Researcher: The site features a loop glutamate flanked by arginines, beside a stretch of strands. The target is the bacterial medium/long-chain acyl-CoA thioesterase YigI: MGDFDIREQIQASLDASPFAVFCGFRAEEADKAAGRLVLRMPMRPDMERLADSGQMHGGPIACLIDTAGCYAATLVLGHGVPTINFRTDYLRPVIDSGLTAVAVVRRAGRTVTVADVDVFDDRERLVATGRATFGSRAG

The starting nanobody is: EVQLVESGGGLVQPGRSLTLSCAASGFSLRFALMGWYRQAPGKQRELVAAIYGARTDYADSVKGRFTISRDNAKNSIYLQMNSLRPEDTALYYCAAAPSADSGFQYWGQGTQVTVSS

Here is the predicted structure of the unmutated complex.
Amino acid sequence: MGDFDIREQIQASLDASPFAVFCGFRAEEADKAAGRLVLRMPMRPDMERLADSGQMHGGPIACLIDTAGCYAATLVLGHGVPTINFRTDYLRPVIDSGLTAVAVVRRAGRTVTVADVDVFDDRERLVATGRATFGSRAG
Amino acid sequence: EVQLVESGGGLVQPGRSLTLSCAASGFSLRFALMGWYRQAPGKQRELVAAIYGARTDYADSVKGRFTISRDNAKNSIYLQMNSLRPEDTALYYCAAAPSADSGFQYWGQGTQVTVSS
């Protein structure tokens, strides 16, 4: 089974979520064996911190981290999971750029699944990082 | 399936240059932590250079002589090795880590560089 089919399944789930559609999330890579998901979020005017600044608000960035982590966990476990918590560290302002999140599952336990997420801008600079914890059971 | 394939090794005289290539398949290396390692006979494997996003790092012994780079379109990394010395003789490995914190989990078979005086 190729990762292409799994990526399309992840995208279909994103497309069924009005909030994910609002954010413009696109699954670019999905690798179940590596527990790795690459998720793209474009810059949109409604994401600006201040009008005409080009600077992305921290909210969409945190949402990207939560979503990328959640779908990486889903990729590994085969079902959707609830977020228990996540942490976002903002490392660099995001100016005039969309974002790419790389989520990797660190551990998929029977009760708890943990994923790390790194977020890059279009110049490939690390702009944010996070760790997210999910319940492993369908929820 | 993740595969890393090195090429470009060979026999070269001291002071000359050589470029190593590593082609990745099965994942995009654009946002992966990628590195070059080397191992001389009887020595431990050592990190030579690493690239992660826009950031690069080098071992002190190669700074100013070696340059790591990435070509996203070819899904490849390179190691430009200038001013080669006999001490650079080693088997050179391409390595990849899924995240910065996961450690290098994928390795190529290596390409031999021999610098003969």

How do they meet?

Modeller: Every structure and outcome here is computed, and none is measured. That glutamate, target Glu124, forms salt bridges with binder Arg30 and Arg70 and a hydrogen bond with binder Asn72. The binder's Phe31 rests against target Thr100, Val102, Phe120 and Glu124, while CDR3 reaches target Val104 and Arg106.

Researcher: What comes of the first round, Ala54Asp in CDR2 with Asp101Gly in CDR3?

Modeller: Predicted affinity increases, and the pair becomes the baseline. Like alanine, Asp54 makes a backbone-to-backbone hydrogen bond with target Glu124 and lies against target Arg125. Gly101 keeps a backbone hydrogen bond to target Arg106 while removing a negative charge near target Asp116. Elsewhere, binder Arg30 gains a hydrogen bond to the backbone of target Asp122, and binder Ser28 loses its bond to target Glu29. Reduced repulsion is a plausible cause, but this round cannot separate the changes.

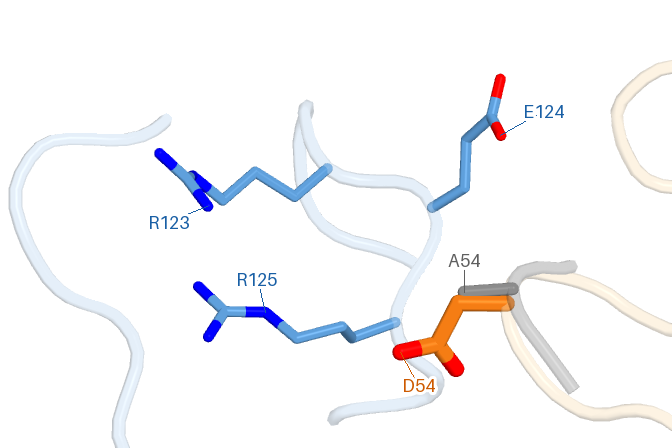
Ala54Asp near target Arg123, Glu124 and Arg125, with the old side chain gray, the new one orange and target residues blue. These views use one predicted model apiece and draw its polar contacts as dashes; some don't hold up in repeat predictions, and the text doesn't count them.

Researcher: And Ser99Trp, in CDR3?

Modeller: It is predicted to destabilize the complex, so serine stays. Tryptophan keeps serine's contact with target Val104 and adds Arg106, but binder Pro98 loses Val104, and binder Arg55 comes near the similarly charged target Arg92. The bulky ring may disturb the loop's fit.

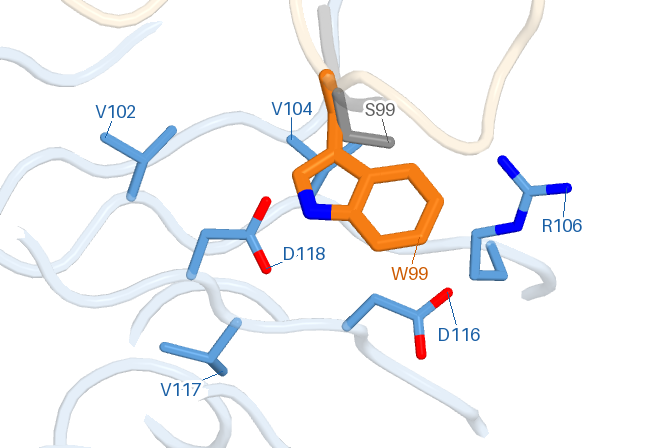
Ser99Trp with nearby target residues, including Val104 and Arg106.

Researcher: What does Asp54Gly do?

Modeller: Predicted affinity decreases sharply. Aspartate contacts target Glu124 and Arg125, whereas this variant has no reliable placement to inspect. Glycine might loosen CDR2 or give up useful side-chain packing.

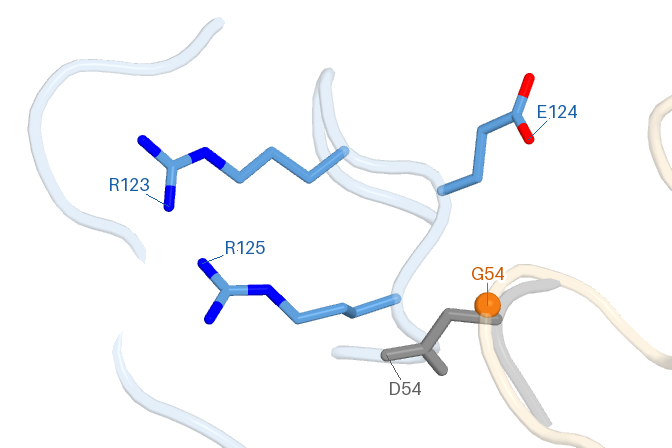
Asp54Gly beside target Arg123, Glu124 and Arg125.

Researcher: How about Tyr52Asn, also in CDR2?

Modeller: This is predicted to destabilize the complex greatly. Tyrosine hydrogen-bonds to target Asp118 and leans on target Phe120, both in strands. With asparagine, the binding geometry is uncertain; presumably the short amide cannot replace the ring's surface and reach.

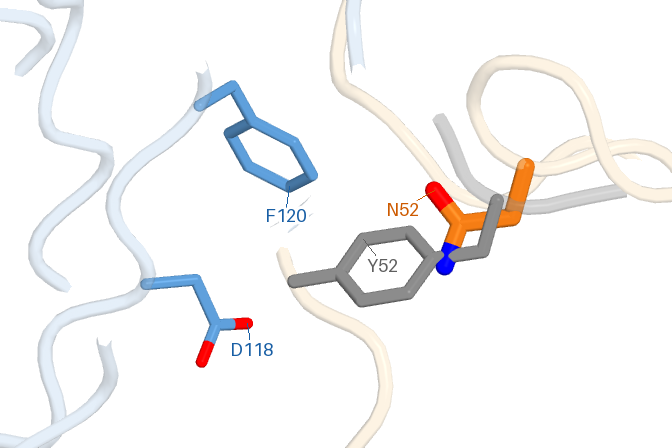
Tyr52Asn with target Asp118 and Phe120.

Researcher: In CDR1, what follows from Arg30Lys?

Modeller: Predicted affinity decreases. Lysine still touches target Glu124 but loses the salt bridge to it and the hydrogen bond to target Asp122. Positive charge alone seems insufficient, perhaps because arginine's longer, forked side chain places its hydrogen-bond donors better.

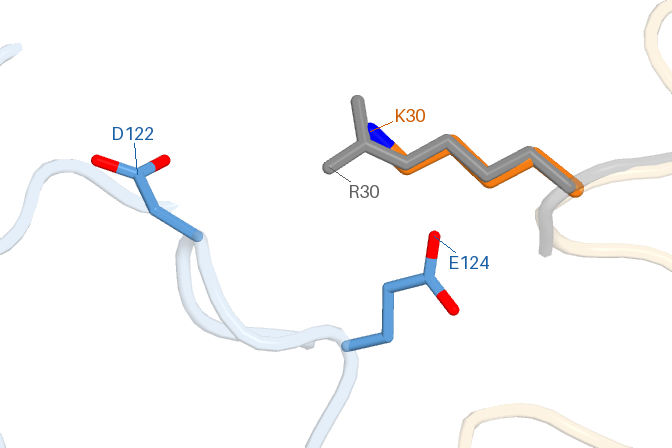
Arg30Lys next to target Asp122 and Glu124.

Researcher: And Arg30Tyr?

Modeller: There is a large decrease in predicted affinity, and Arg30 remains. The variant cannot be positioned with confidence, so its contacts are unknown, but a neutral ring cannot reproduce the salt bridge to target Glu124.

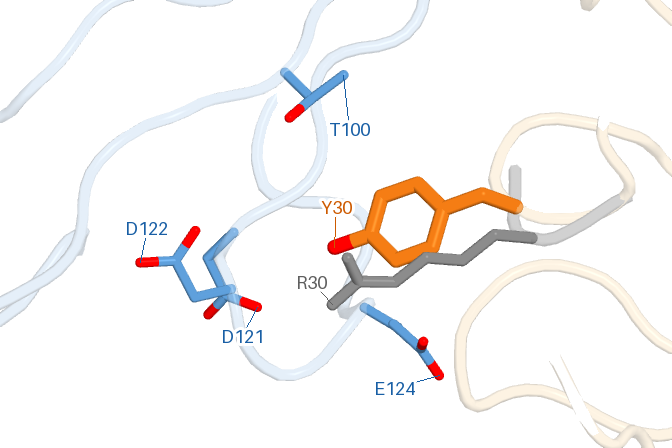
Arg30Tyr laid onto the earlier design's pose, near target Thr100, Asp121, Asp122 and Glu124.

Researcher: What about Ala32Tyr, further along CDR1?

Modeller: It is predicted to stabilize the complex and joins the baseline. Alanine only grazes target Arg36, while tyrosine settles against it, and the backbone of binder Phe31 gains a hydrogen bond to that arginine. An aromatic ring offers arginine a broad surface, and these gains apparently outweigh the loss of binder Arg30's bond to target Asp122.

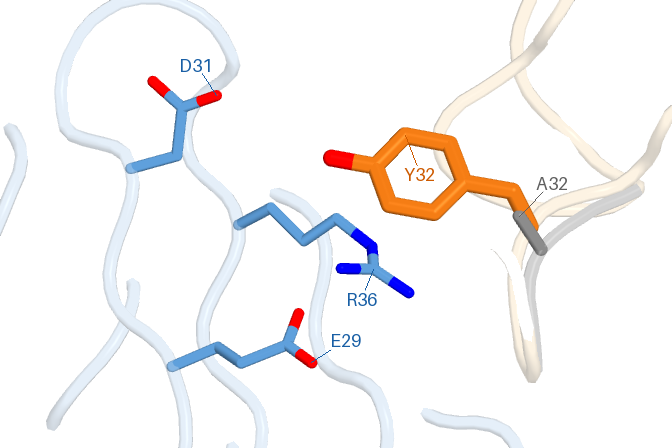
Ala32Tyr among target Glu29, Asp31 and Arg36.

Researcher: How do Gly101Asp and Tyr106Val fare together in CDR3?

Modeller: Predicted affinity decreases, so neither is kept. Gly101 has only marginal contact with target Arg106 in this baseline. Aspartate makes a backbone hydrogen bond there but returns a negative charge beside target Asp116. Binder Tyr106 brushes target Asp31 and Ala34, whereas valine has no persistent contact. Repulsion would fit the first round, though either change could be responsible.

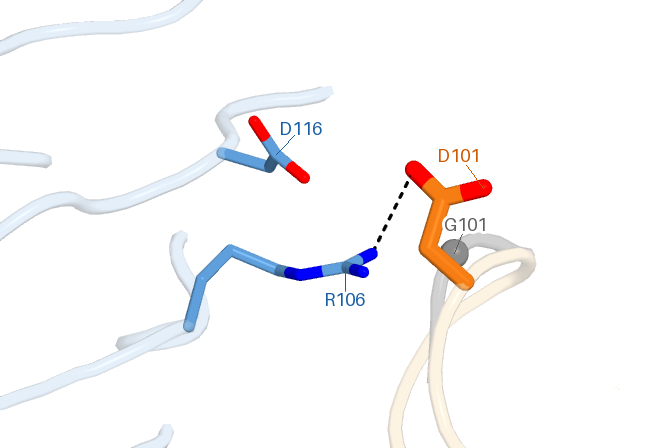
Gly101Asp near target Arg106 and Asp116.

Researcher: What happens with Ser99Asn?

Modeller: Predicted affinity is essentially unchanged, and the baseline keeps serine. Asparagine preserves the contact with target Val104 and adds a hydrogen bond to target Arg106. That bond may merely repay the cost of taking polar groups out of water.

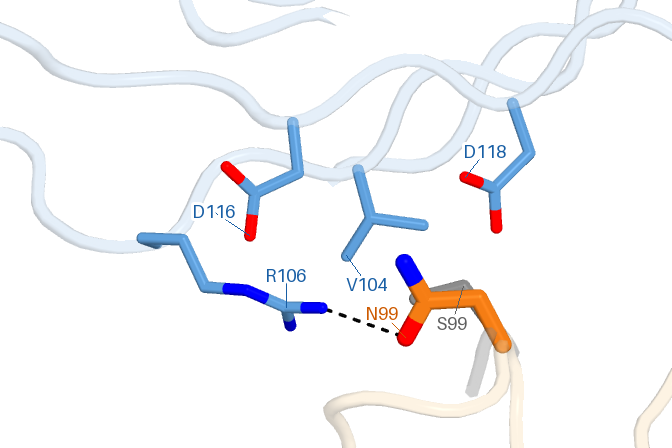
Ser99Asn with target Val104, Arg106, Asp116 and Asp118.

Researcher: And a round combining Tyr32Arg with Asp54Gly?

Modeller: The combination is predicted to destabilize the complex and is set aside. Arg32 still lies against target Arg36, but now positive charges meet. Gly54 retains the backbone bond to target Glu124 while losing the packing against Glu124 and Arg125. Either could be costly, despite new hydrogen bonds from binder Ser99 and Ser102 to target Arg106. The contacts leave unclear why this decline is milder than that of Asp54Gly alone on the earlier baseline.

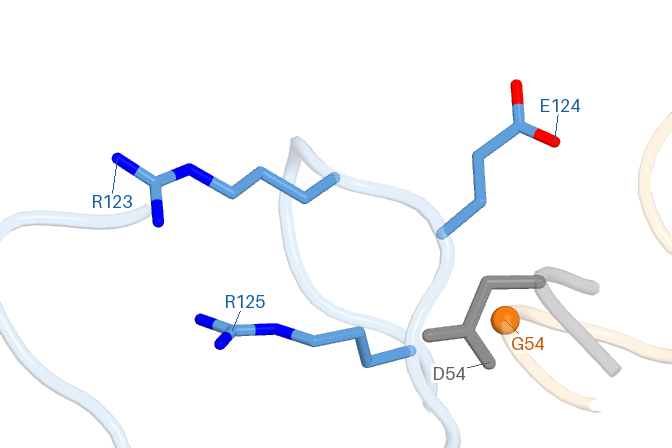
Asp54Gly alongside target Arg123, Glu124 and Arg125.

Researcher: Back in CDR3, what does Ala100Arg do?

Modeller: Predicted affinity increases, making this the new baseline. Alanine scarcely reaches target Asp118. Arginine lies against it, forms a salt bridge with it and hydrogen-bonds to target Thr129, while its backbone bonds to target Arg106. Binder Ser99 and Ser102 also gain hydrogen bonds to Arg106. A long, positive side chain seems well matched to this acidic spot, even though binder Arg55 now approaches target Arg92.

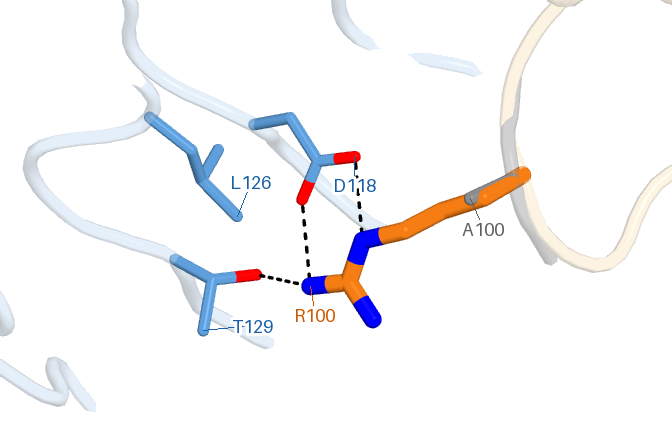
Ala100Arg with target Asp118, Leu126 and Thr129.

Researcher: What about Arg100Thr?

Modeller: Threonine is predicted to destabilize the complex, so arginine stays. The backbone bond to target Arg106 survives, but the contacts with target Asp118 and Thr129 disappear. This suggests that arginine's advantage comes from its side chain.

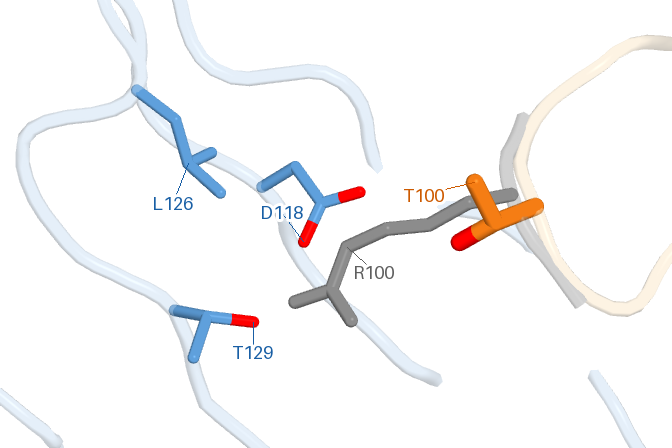
Arg100Thr beside target Asp118, Leu126 and Thr129.

Researcher: How does Tyr52Thr compare with the baseline?

Modeller: Predicted affinity decreases steeply. Tyrosine here hydrogen-bonds to target Asp118 and presses against both Asp118 and Phe120, while threonine only skims Phe120. Binder Phe31 also loses its bond to target Arg36, and binder Arg100 its packing against Asp118, so the ring may help seat the other loops. Separating binder Arg55 from target Arg92 does not appear to compensate.

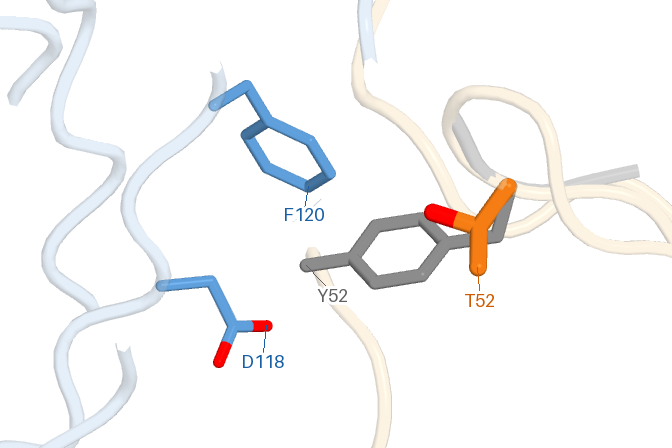
Tyr52Thr near target Asp118 and Phe120.

Researcher: And Asp54Ala?

Modeller: Predicted affinity stays about level, and Asp54 is retained. Alanine makes the same backbone bond to target Glu124 and the same packing against Glu124 and Arg125, while binder Arg55 is no longer near target Arg92. The carboxylate thus seems dispensable. That points to Asp101Gly as the likelier source of the first round's gain, although the baseline has since changed.

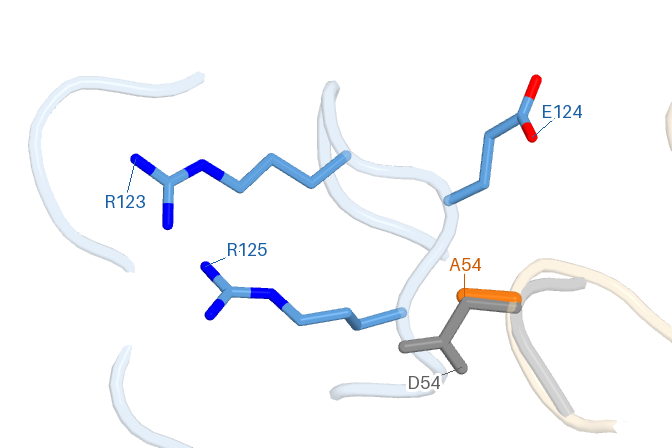
Asp54Ala with target Arg123, Glu124 and Arg125.

Researcher: What is the result of Tyr52Val?

Modeller: Valine is predicted to destabilize the complex, so tyrosine stays. It holds on to target Phe120 but loses target Asp118. Again binder Phe31 loses its bond to target Arg36, and binder Arg55 parts from target Arg92. The remaining hydrophobic contact may explain why valine costs less than threonine or asparagine.

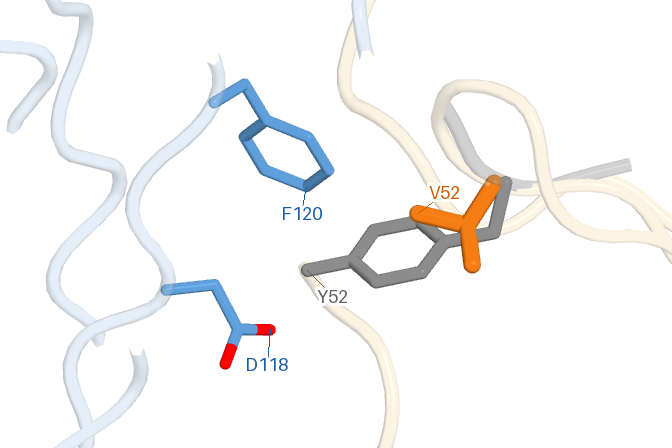
Tyr52Val next to target Asp118 and Phe120.

Researcher: Which design ranks highest overall?

Modeller: The one carrying Ala32Tyr, Ala54Asp, Ala100Arg and Asp101Gly: EVQLVESGGGLVQPGRSLTLSCAASGFSLRFYLMGWYRQAPGKQRELVAAIYGDRTDYADSVKGRFTISRDNAKNSIYLQMNSLRPEDTALYYCAAAPSRGSGFQYWGQGTQVTVSS

Its predicted affinity is far above that of the start, and its interface is modelled with confidence.

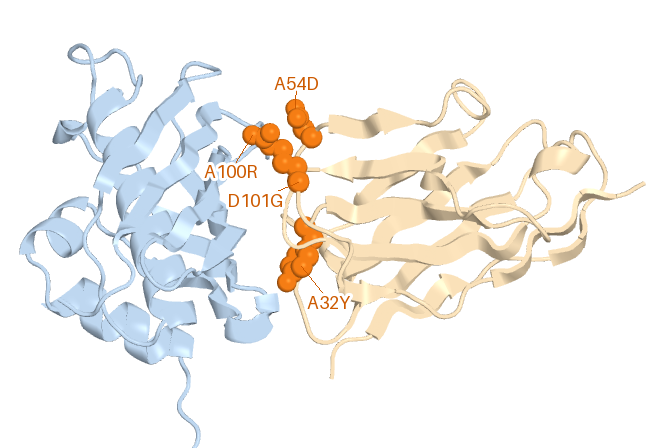
The whole final complex, with the target pale blue, the binder pale orange and side chains that differ from the start as orange spheres.

Researcher: So what does this target want from a binder?

Modeller: The predictions favor surrounding target Glu124 with binder Arg30 and a residue at 54 that bonds through its backbone and has a side chain for packing, either alanine or aspartate. Binder Phe31, Arg70 and Asn72 also contact that glutamate, though no round varies them. Along the strands, the predictions favor binder Tyr52 against target Asp118 and Phe120, binder Tyr32 against target Arg36, and binder Arg100 reaching target Asp118 and Thr129. Small polar residues suit binder position 99, and glycine suits 101.

They disfavor lysine or tyrosine at binder position 30, smaller side chains at 52, glycine at 54, tryptophan at 99 and threonine at 100. On the weaker evidence of paired changes, they also argue against placing a positive charge beside target Arg36 or a negative one beside target Asp116.